# Redesigning a minibinder against mannose-6-phosphate isomerase

The target is a bacterial mannose-6-phosphate isomerase.

Target sequence: MNTPENVRPWGRYDVLEEMPTHQVKRITVSPGGRLSYQRHKRREEFWVIISGQARLTLDDVESDHGPGEVLIVPFEAKHRVACIGDETLVFIEVQRGDYFGEDDIERFSDDYGREGTTTPHGE

Starting binder: SEEELQEAILAMFQEAEKYIIEKGGFSIYDEDIYEKMEEYYKNNEKEVKAYFKKLMKKYGLEEYSMEDLIKQFFSPHV

In silico complex, binder last:
Amino acid sequence: MNTPENVRPWGRYDVLEEMPTHQVKRITVSPGGRLSYQRHKRREEFWVIISGQARLTLDDVESDHGPGEVLIVPFEAKHRVACIGDETLVFIEVQRGDYFGEDDIERFSDDYGREGTTTPHGE
Amino acid sequence: SEEELQEAILAMFQEAEKYIIEKGGFSIYDEDIYEKMEEYYKNNEKEVKAYFKKLMKKYGLEEYSMEDLIKQFFSPHV
């Protein structure tokens, strides 16, 4: 039996459109949920906050955002989003670039002070 | 339904996350929390798998691959 791949400890994502030049996802983050601190080289992201409250960490700078705000994650920018407050965070994410595989994602680790490493394909 | 399945998996993942964070003595606010959790799993594989199996029974997920669910649990995102 196959499990739905779109569930994570922080919530879920839903792929709304998938094209060679972009992907559109709806990201749903449970209260208290937080995504890993990461960056990617081959795409940039544009977020529209739909509901809930978000804490964005972008290149180590934190800012809080609510519904209707638009956020930009440039190529190679370190970023993380957290759902703050008691309301589920929902945002629409447009990923633009030429490659959207998970092996372009570098997570930041405290191991030996290195920049994040990509995981092998096939998560 | 698929929605009920997703809710069960989410609940199981949230409980597994809490367990690993508690056992490892981590903070959910650590910048590298997911990397710390994955390292704990690699160093304590039997313990974590046993707990995952218990949770899969609790949430009615015994038909699914534990290895696939664990891989999904640690997958990077966004």

All structures and changes in binding described here come from computation, not experiment.

## Step 1

The binder takes aspartate in place of Phe74 and arginine in place of Pro76, two residues that contact target Arg107. The predicted effect is strongly affinity-reducing. No reliable pose emerges, so the cause is unclear. The parent sequence, meaning the best design so far, changes only when a variant beats it, so it remains the starting binder.

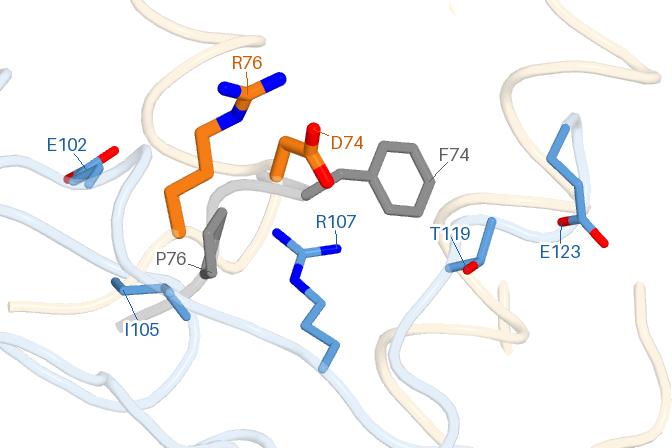
Arginine in place of Pro76 and aspartate in place of Phe74, with old side chains gray, new ones orange and target residues, including Arg107, blue. Dashes in these pictures mark polar contacts in a single prediction; only those that persist from model to model count as bonds in the text.

## Step 2

Tyrosine goes in place of Leu5, which rests on target Pro4, and leucine in place of Gln72, which hydrogen-bonds to the target backbone at Pro4 and Val7. Compared with the parent sequence, this binder shows a large loss of predicted affinity. Its placement is uncertain, and either substitution could disturb the fit against the target's N-terminal loop.

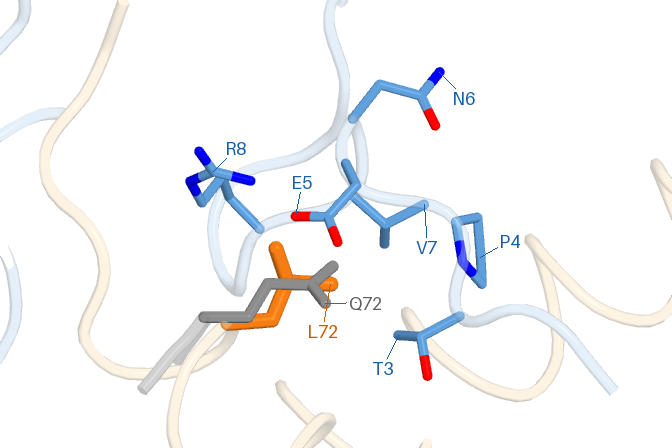
Leucine in place of Gln72, beside target Pro4, Glu5 and Val7.

## Step 3

This step puts serine in place of Leu10, tryptophan in place of Phe73 and glutamate in place of Ser75. Leu10 only grazes the target, while Phe73 and Ser75 lie against target Pro9 and Arg8, respectively. The combination appears to impair modelled binding severely. Without a dependable pose, no single substitution can be blamed.

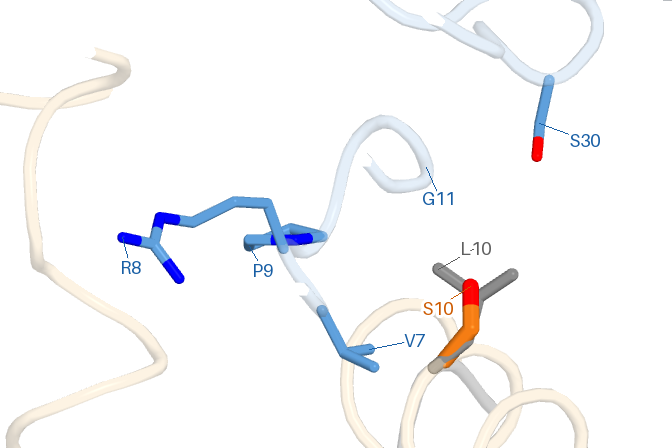
Serine in place of Leu10, near target Val7, Pro9 and Gly11.

## Step 4

Lysine in place of Glu17, at the edge of target Pro9, accompanies leucine in place of Gln72, which bonds to the target backbone. The variant probably binds worse, according to the prediction. Its pose is unresolved, though leucine 72, shared with step 2, is a reasonable suspect.

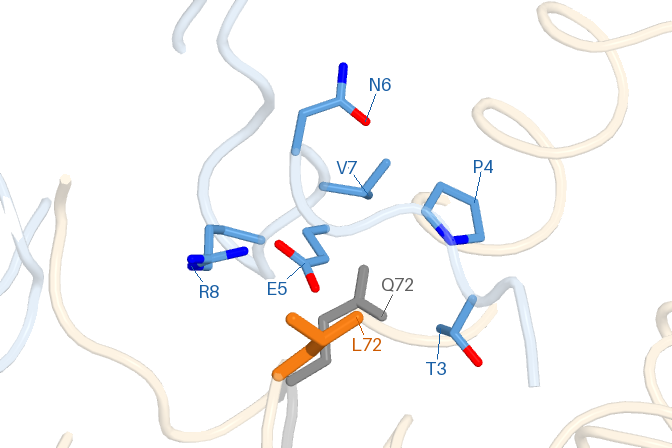
Leucine in place of Gln72, along target Thr3 to Arg8.

## Step 5

The binder's tail receives aspartate in place of Ser75, which touches target Arg8, and leucine in place of Val78, which touches target Trp10 and Ile27. The pair is computed to be affinity-reducing. Asp75 forms a salt bridge with target Arg8 and Leu78 also reaches target Tyr13 and Leu35, but packing on target Ser36 and Ser109 is lost. The local gains may come at the cost of shifting the binder's second helix.

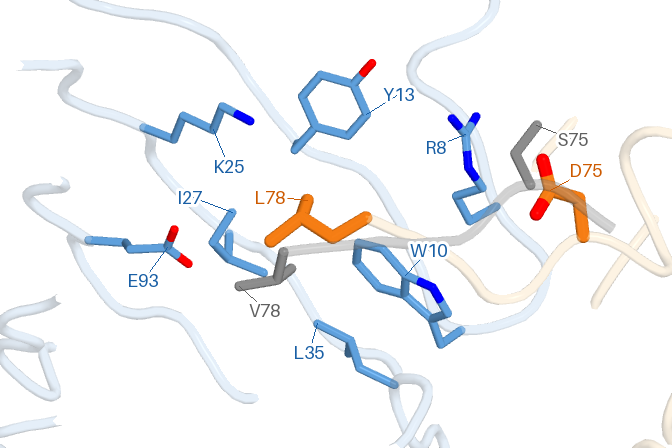
Leucine in place of Val78 and aspartate in place of Ser75, with target Arg8, Trp10 and Ile27.

## Step 6

Methionine goes in place of each of Gln6, Phe13 and Phe73, which together cover target Pro4 and Val7 to Pro9, with Gln6 hydrogen-bonding to target Arg12. Against the parent sequence, predicted affinity is essentially unchanged, and the substitutions are dropped. The methionines cover much the same surface, suggesting that this patch needs hydrophobic bulk more than aromatic rings.

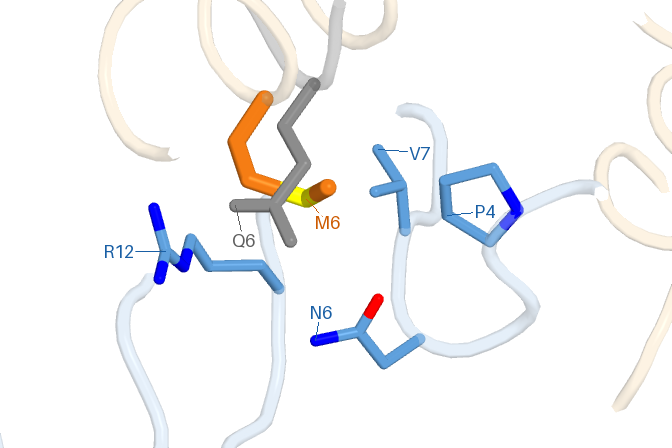
Methionine in place of Gln6, near target Pro4 and Arg12.

## Step 7

Here we have glutamine in place of Asp30, whose backbone bonds to target Arg34, and glutamate in place of Pro76, which leans on target Arg107. They appear to have little effect on modelled binding and are not kept. Gln30 preserves the backbone bond. Glu76 pairs with target Arg107 as binder Glu38 and Phe74 lose their bonds to it, so gain and loss may cancel.

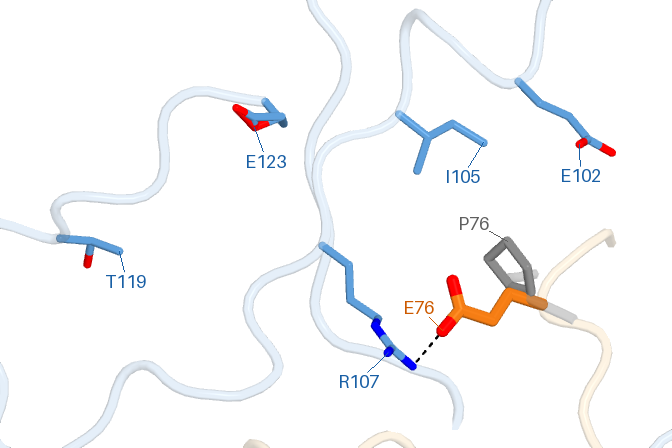
Glutamate in place of Pro76, near target Glu102, Ile105 and Arg107.

## Step 8

Lysine goes in place of Pro76, next to target Arg107, and tyrosine in place of His77, which hydrogen-bonds to target Trp10 and Gln38. The variant is predicted to bind far better and becomes the parent sequence.

Lys76 lies along target Glu102, Ile105 and Arg107 and bonds to the Ile105 backbone. Tyr77 packs against target Tyr13 and Glu102 and hydrogen-bonds to target Lys25, while its backbone engages target Arg8. The tail seems to fill this part of the site more completely, though the two contributions cannot be separated.

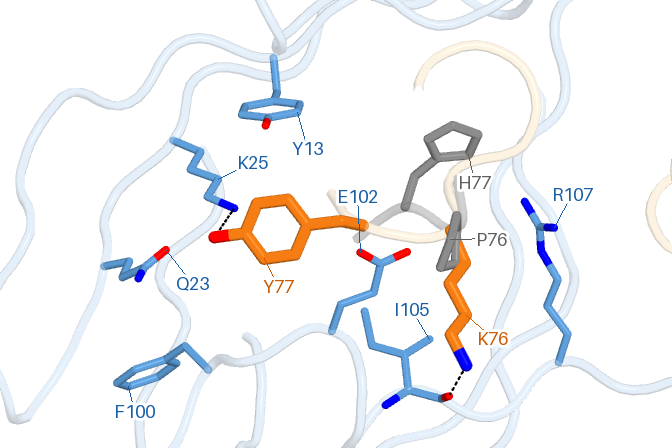
Tyrosine in place of His77 and lysine in place of Pro76, among target Tyr13, Lys25, Glu102 and Ile105.

## Step 9

The substitutions are valine in place of Leu5, on target Pro4; tryptophan in place of Ile28, which brushes target Arg34; and valine in place of Tyr77, against target Tyr13, Lys25 and Glu102. The prediction classes them as affinity-reducing. Val5 keeps its contact and Trp28 settles on target Arg34, but Val77 reaches neither Tyr13 nor Lys25 of the target, plausibly the main cost.

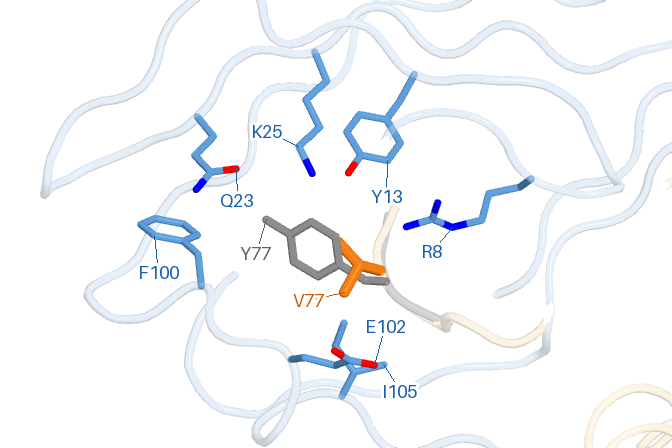
Valine in place of Tyr77, with target Tyr13, Lys25 and Glu102.

## Step 10

Phenylalanine in place of Tyr29, marginal to target Arg34, comes with asparagine in place of Lys76 and phenylalanine in place of Tyr77, both lying against target Glu102. Relative to the parent sequence, computed affinity falls sharply. Phe77 keeps the ring packing but has no hydroxyl for target Lys25, and Asn76 touches only target Arg107. A looser tail is the likely explanation.

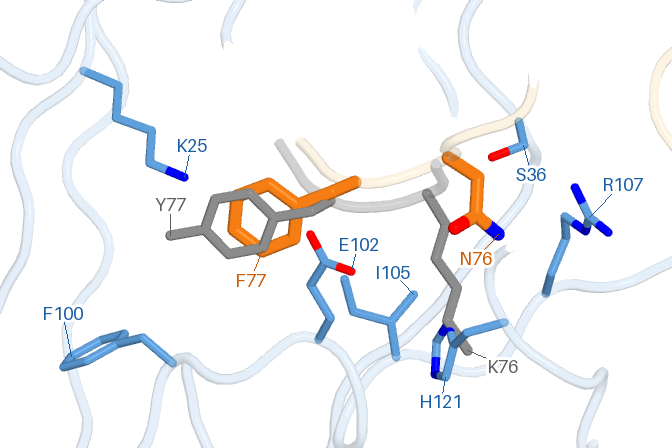
Phenylalanine in place of Tyr77 and asparagine in place of Lys76, with target Lys25, Glu102 and Arg107.

## Step 11

Glycine goes in place of Glu31, salt-bridged to target Arg80, and arginine in place of Tyr64, which covers target Met1 to Thr3. This appears to impair predicted binding. Gly31 makes backbone bonds to target Arg80 and Asp110, and Arg64 contacts target Met1 and Asn2, but packing on target Thr3 and Ser109 diminishes. That loss, or a more flexible binder loop, may be responsible.

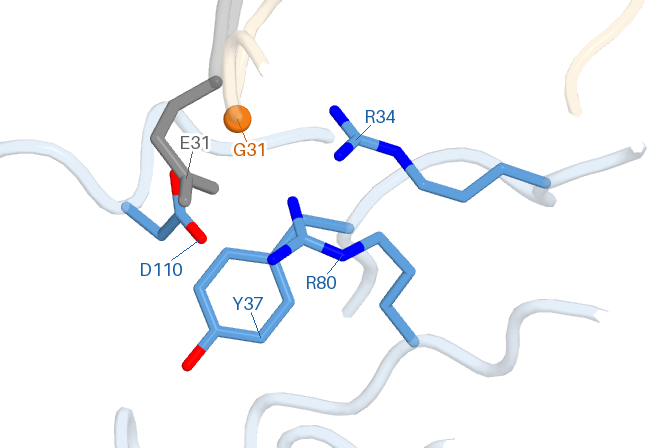
Glycine in place of Glu31, near target Arg80 and Asp110.

## Step 12

The binder takes glutamine in place of Glu17, valine in place of Ile33 and tyrosine in place of Phe73. The first two positions hardly reach the target, whereas Phe73 sits on target Pro9. The variant is expected to bind much worse. No trustworthy pose is available to explain why, although burying a new hydroxyl at position 73 could be costly.

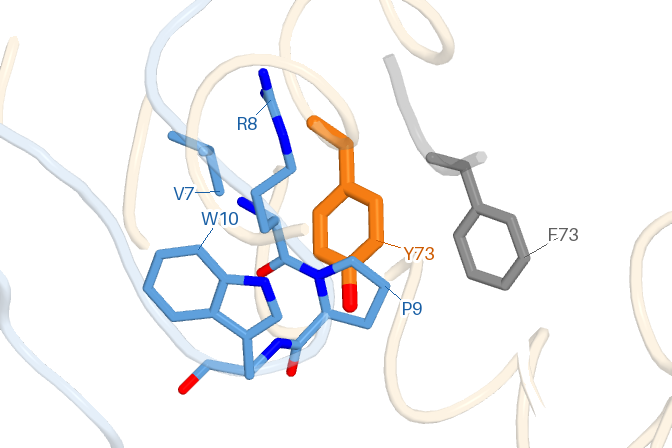
Tyrosine in place of Phe73, overlaid on the earlier design's pose near target Pro9 and Trp10.

## Step 13

This step combines threonine in place of Tyr64, tyrosine in place of Gln72 and asparagine in place of Lys76. Tyr64 and Gln72 hold the target's N-terminal loop, and Lys76 spans target Glu102, Ile105 and Arg107. The computed effect is strongly affinity-reducing. Tyr72 packs along target Thr3 to Glu5, but Thr64 nearly loses contact and Asn76 turns to target Ser36. As in step 10, binder Tyr34 and Phe74 lose contacts, which casts suspicion on the shared asparagine.

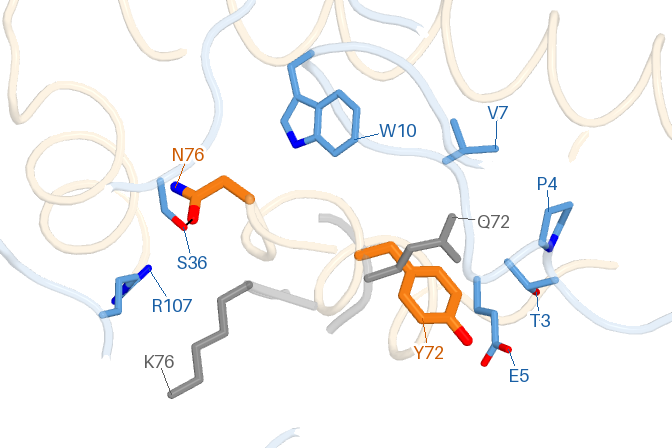
Tyrosine in place of Gln72 and asparagine in place of Lys76, with target Pro4, Ser36 and Arg107.

## Step 14

Valine goes in place of both Ile9 and Leu10, and methionine in place of Glu63. Of the three, only Ile9 makes firm contact, with target Pro4 and Val7. Predicted affinity drops far below that of the parent sequence. Both valines touch target Val7 and Met63 finds target Met1, yet binder Leu5, Tyr34 and Ser75 lose contacts. Valine's poor helix propensity may unsettle the first helix.

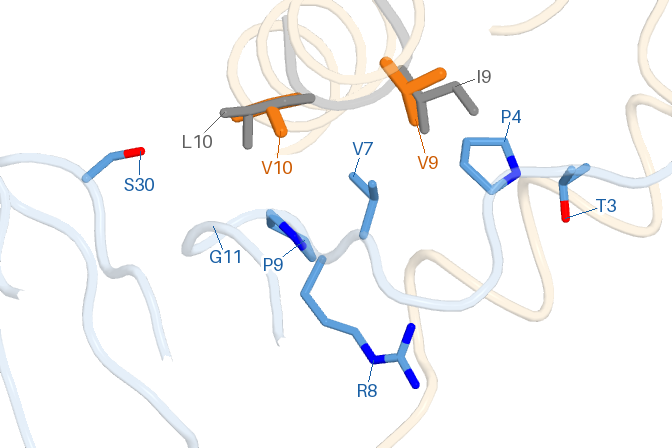
Valine in place of Ile9 and Leu10, beside target Pro4 and Val7.

## Step 15

Isoleucine in place of the peripheral Leu10 joins lysine in place of Asp32, on target Ser109, and arginine in place of Tyr34. That tyrosine bonds to the backbone of target Arg34 and rests on target Leu35, Ser36 and Arg107. Modelled binding appears severely impaired. The binder cannot be placed with confidence, but losing the well-connected tyrosine is a plausible cause.

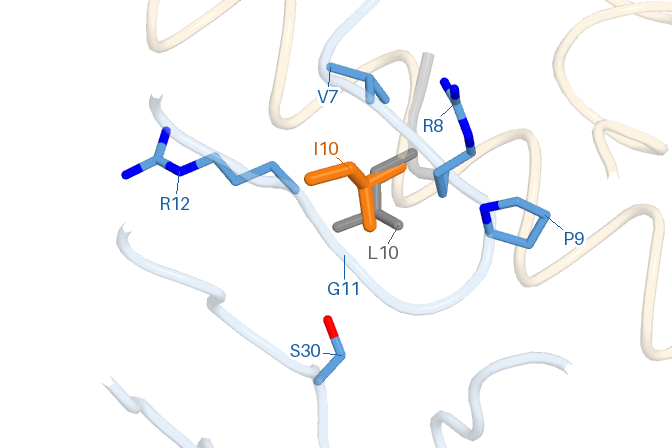
Isoleucine in place of Leu10, near target Val7, Pro9 and Gly11.

## Step 16

Isoleucine goes in place of Glu2, which skims target Pro4, and threonine in place of Gln14, which skims target Pro9 and Ser30. The variant is predicted to bind far worse. Both new residues stay peripheral. Some distant contacts disappear, including the bond from binder Tyr77 to target Lys25, but the local contacts do not explain so large a loss.

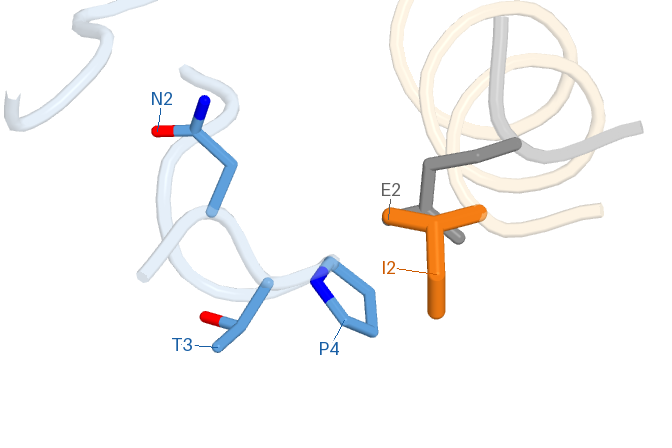
Isoleucine in place of Glu2, near target Asn2, Thr3 and Pro4.

## Step 17

The binder takes glutamate in place of Tyr29, which scarcely meets target Arg34, and lysine in place of Glu31, the partner of target Arg80. The pair is predicted to be affinity-enhancing, and both enter the parent sequence.

Glu29 makes a salt bridge with target Arg34. Lys31 makes one with target Asp60 and lays its chain against target Tyr37 and Phe108. Better charge pairing and added packing probably outweigh the lost bridge.

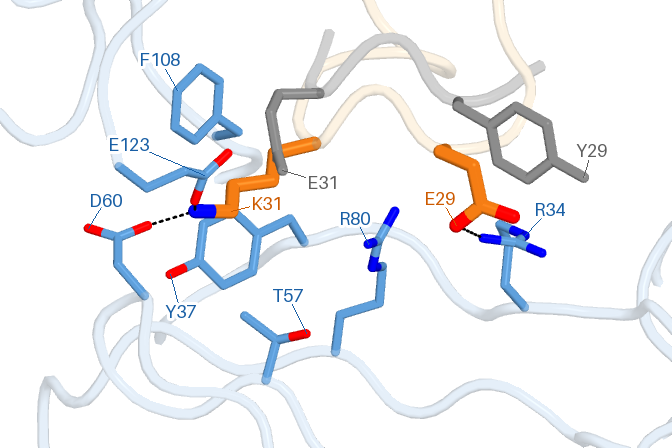
Lysine in place of Glu31 and glutamate in place of Tyr29, with target Arg34, Tyr37 and Asp60.

## Step 18

The substitutions are leucine in place of Lys31, paired with target Asp60; tyrosine in place of Gln72, bonded to target Pro4 and Val7; and proline in place of Lys76, bonded to target Ile105. Compared with the parent sequence, this binder gains predicted affinity, and all three are carried forward.

Leu31 nestles against target Tyr37, Thr57 and Arg80, and Tyr72 covers target Thr3 to Glu5. The restored Pro76 meets target Ile105, Arg107 and His121, with a backbone bond to target Gln38. Packing seems to repay the surrendered polar bonds. Tyr72 also appeared in step 13, so its companions there more likely caused that loss.

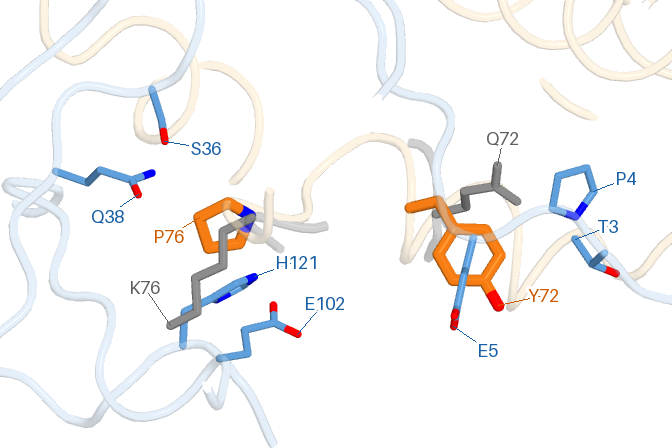
Proline in place of Lys76 and tyrosine in place of Gln72, with target Pro4, Gln38 and His121.

## Step 19

Glycine goes in place of Asp32, just within reach of target Phe108, and methionine in place of Asp68, on target Thr3. This appears to impair computed binding, so the parent sequence stands. Met68 keeps its contact and Gly32 stays marginal, but binder Glu35 and Ser75 lose hydrogen bonds to target Phe108 and Arg8, respectively. Added loop flexibility may contribute.

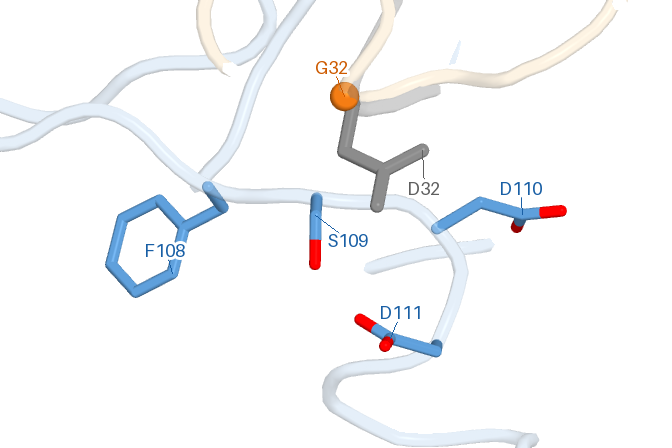
Glycine in place of Asp32, near target Phe108, Ser109 and Asp110.

## The resulting design and what the target favors

The best design comes from step 18 and is predicted to bind far better than the start. It differs by Glu29, Leu31, Tyr72 and Tyr77.

Final binder: SEEELQEAILAMFQEAEKYIIEKGGFSIEDLDIYEKMEEYYKNNEKEVKAYFKKLMKKYGLEEYSMEDLIKYFFSPYV

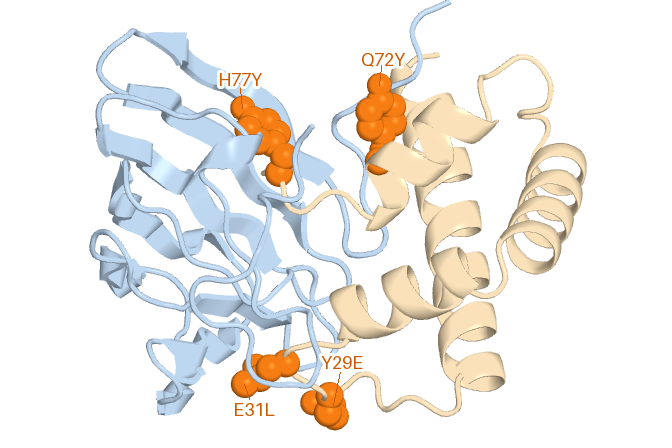
The whole final complex, with the target pale blue, the binder pale orange and side chains that differ from the start as orange spheres.

The predictions favor a closely fitted binder tail. Tyrosine suits position 77, against target Tyr13 and Glu102, although its bond to target Lys25 is absent from the final model. Proline or lysine serves at 76, where both can reach target Ile105 and Arg107, flanked by a small polar Ser75 and a hydrophobic Val78.

Along the target's N-terminal loop, they favor hydrophobic cover from binder Leu5, Ile9, Phe13, Tyr64, Tyr72 and Phe73, with methionine tolerated at 13 and 73. In the binder's middle, they favor an acid at 29 facing target Arg34, an aliphatic chain at 31 against target Tyr37, and Tyr34 on target Leu35 and Ser36, with binder Glu35 and Glu38 beside target Arg107.

The predictions disfavor variants with leucine at 72, asparagine at 76, valine at 77, glycine at 31 or 32, or new β-branched residues in the first helix. Each came with other substitutions, so these warnings are inferences. An added salt bridge is no guarantee either: every predicted gain also brought new packing.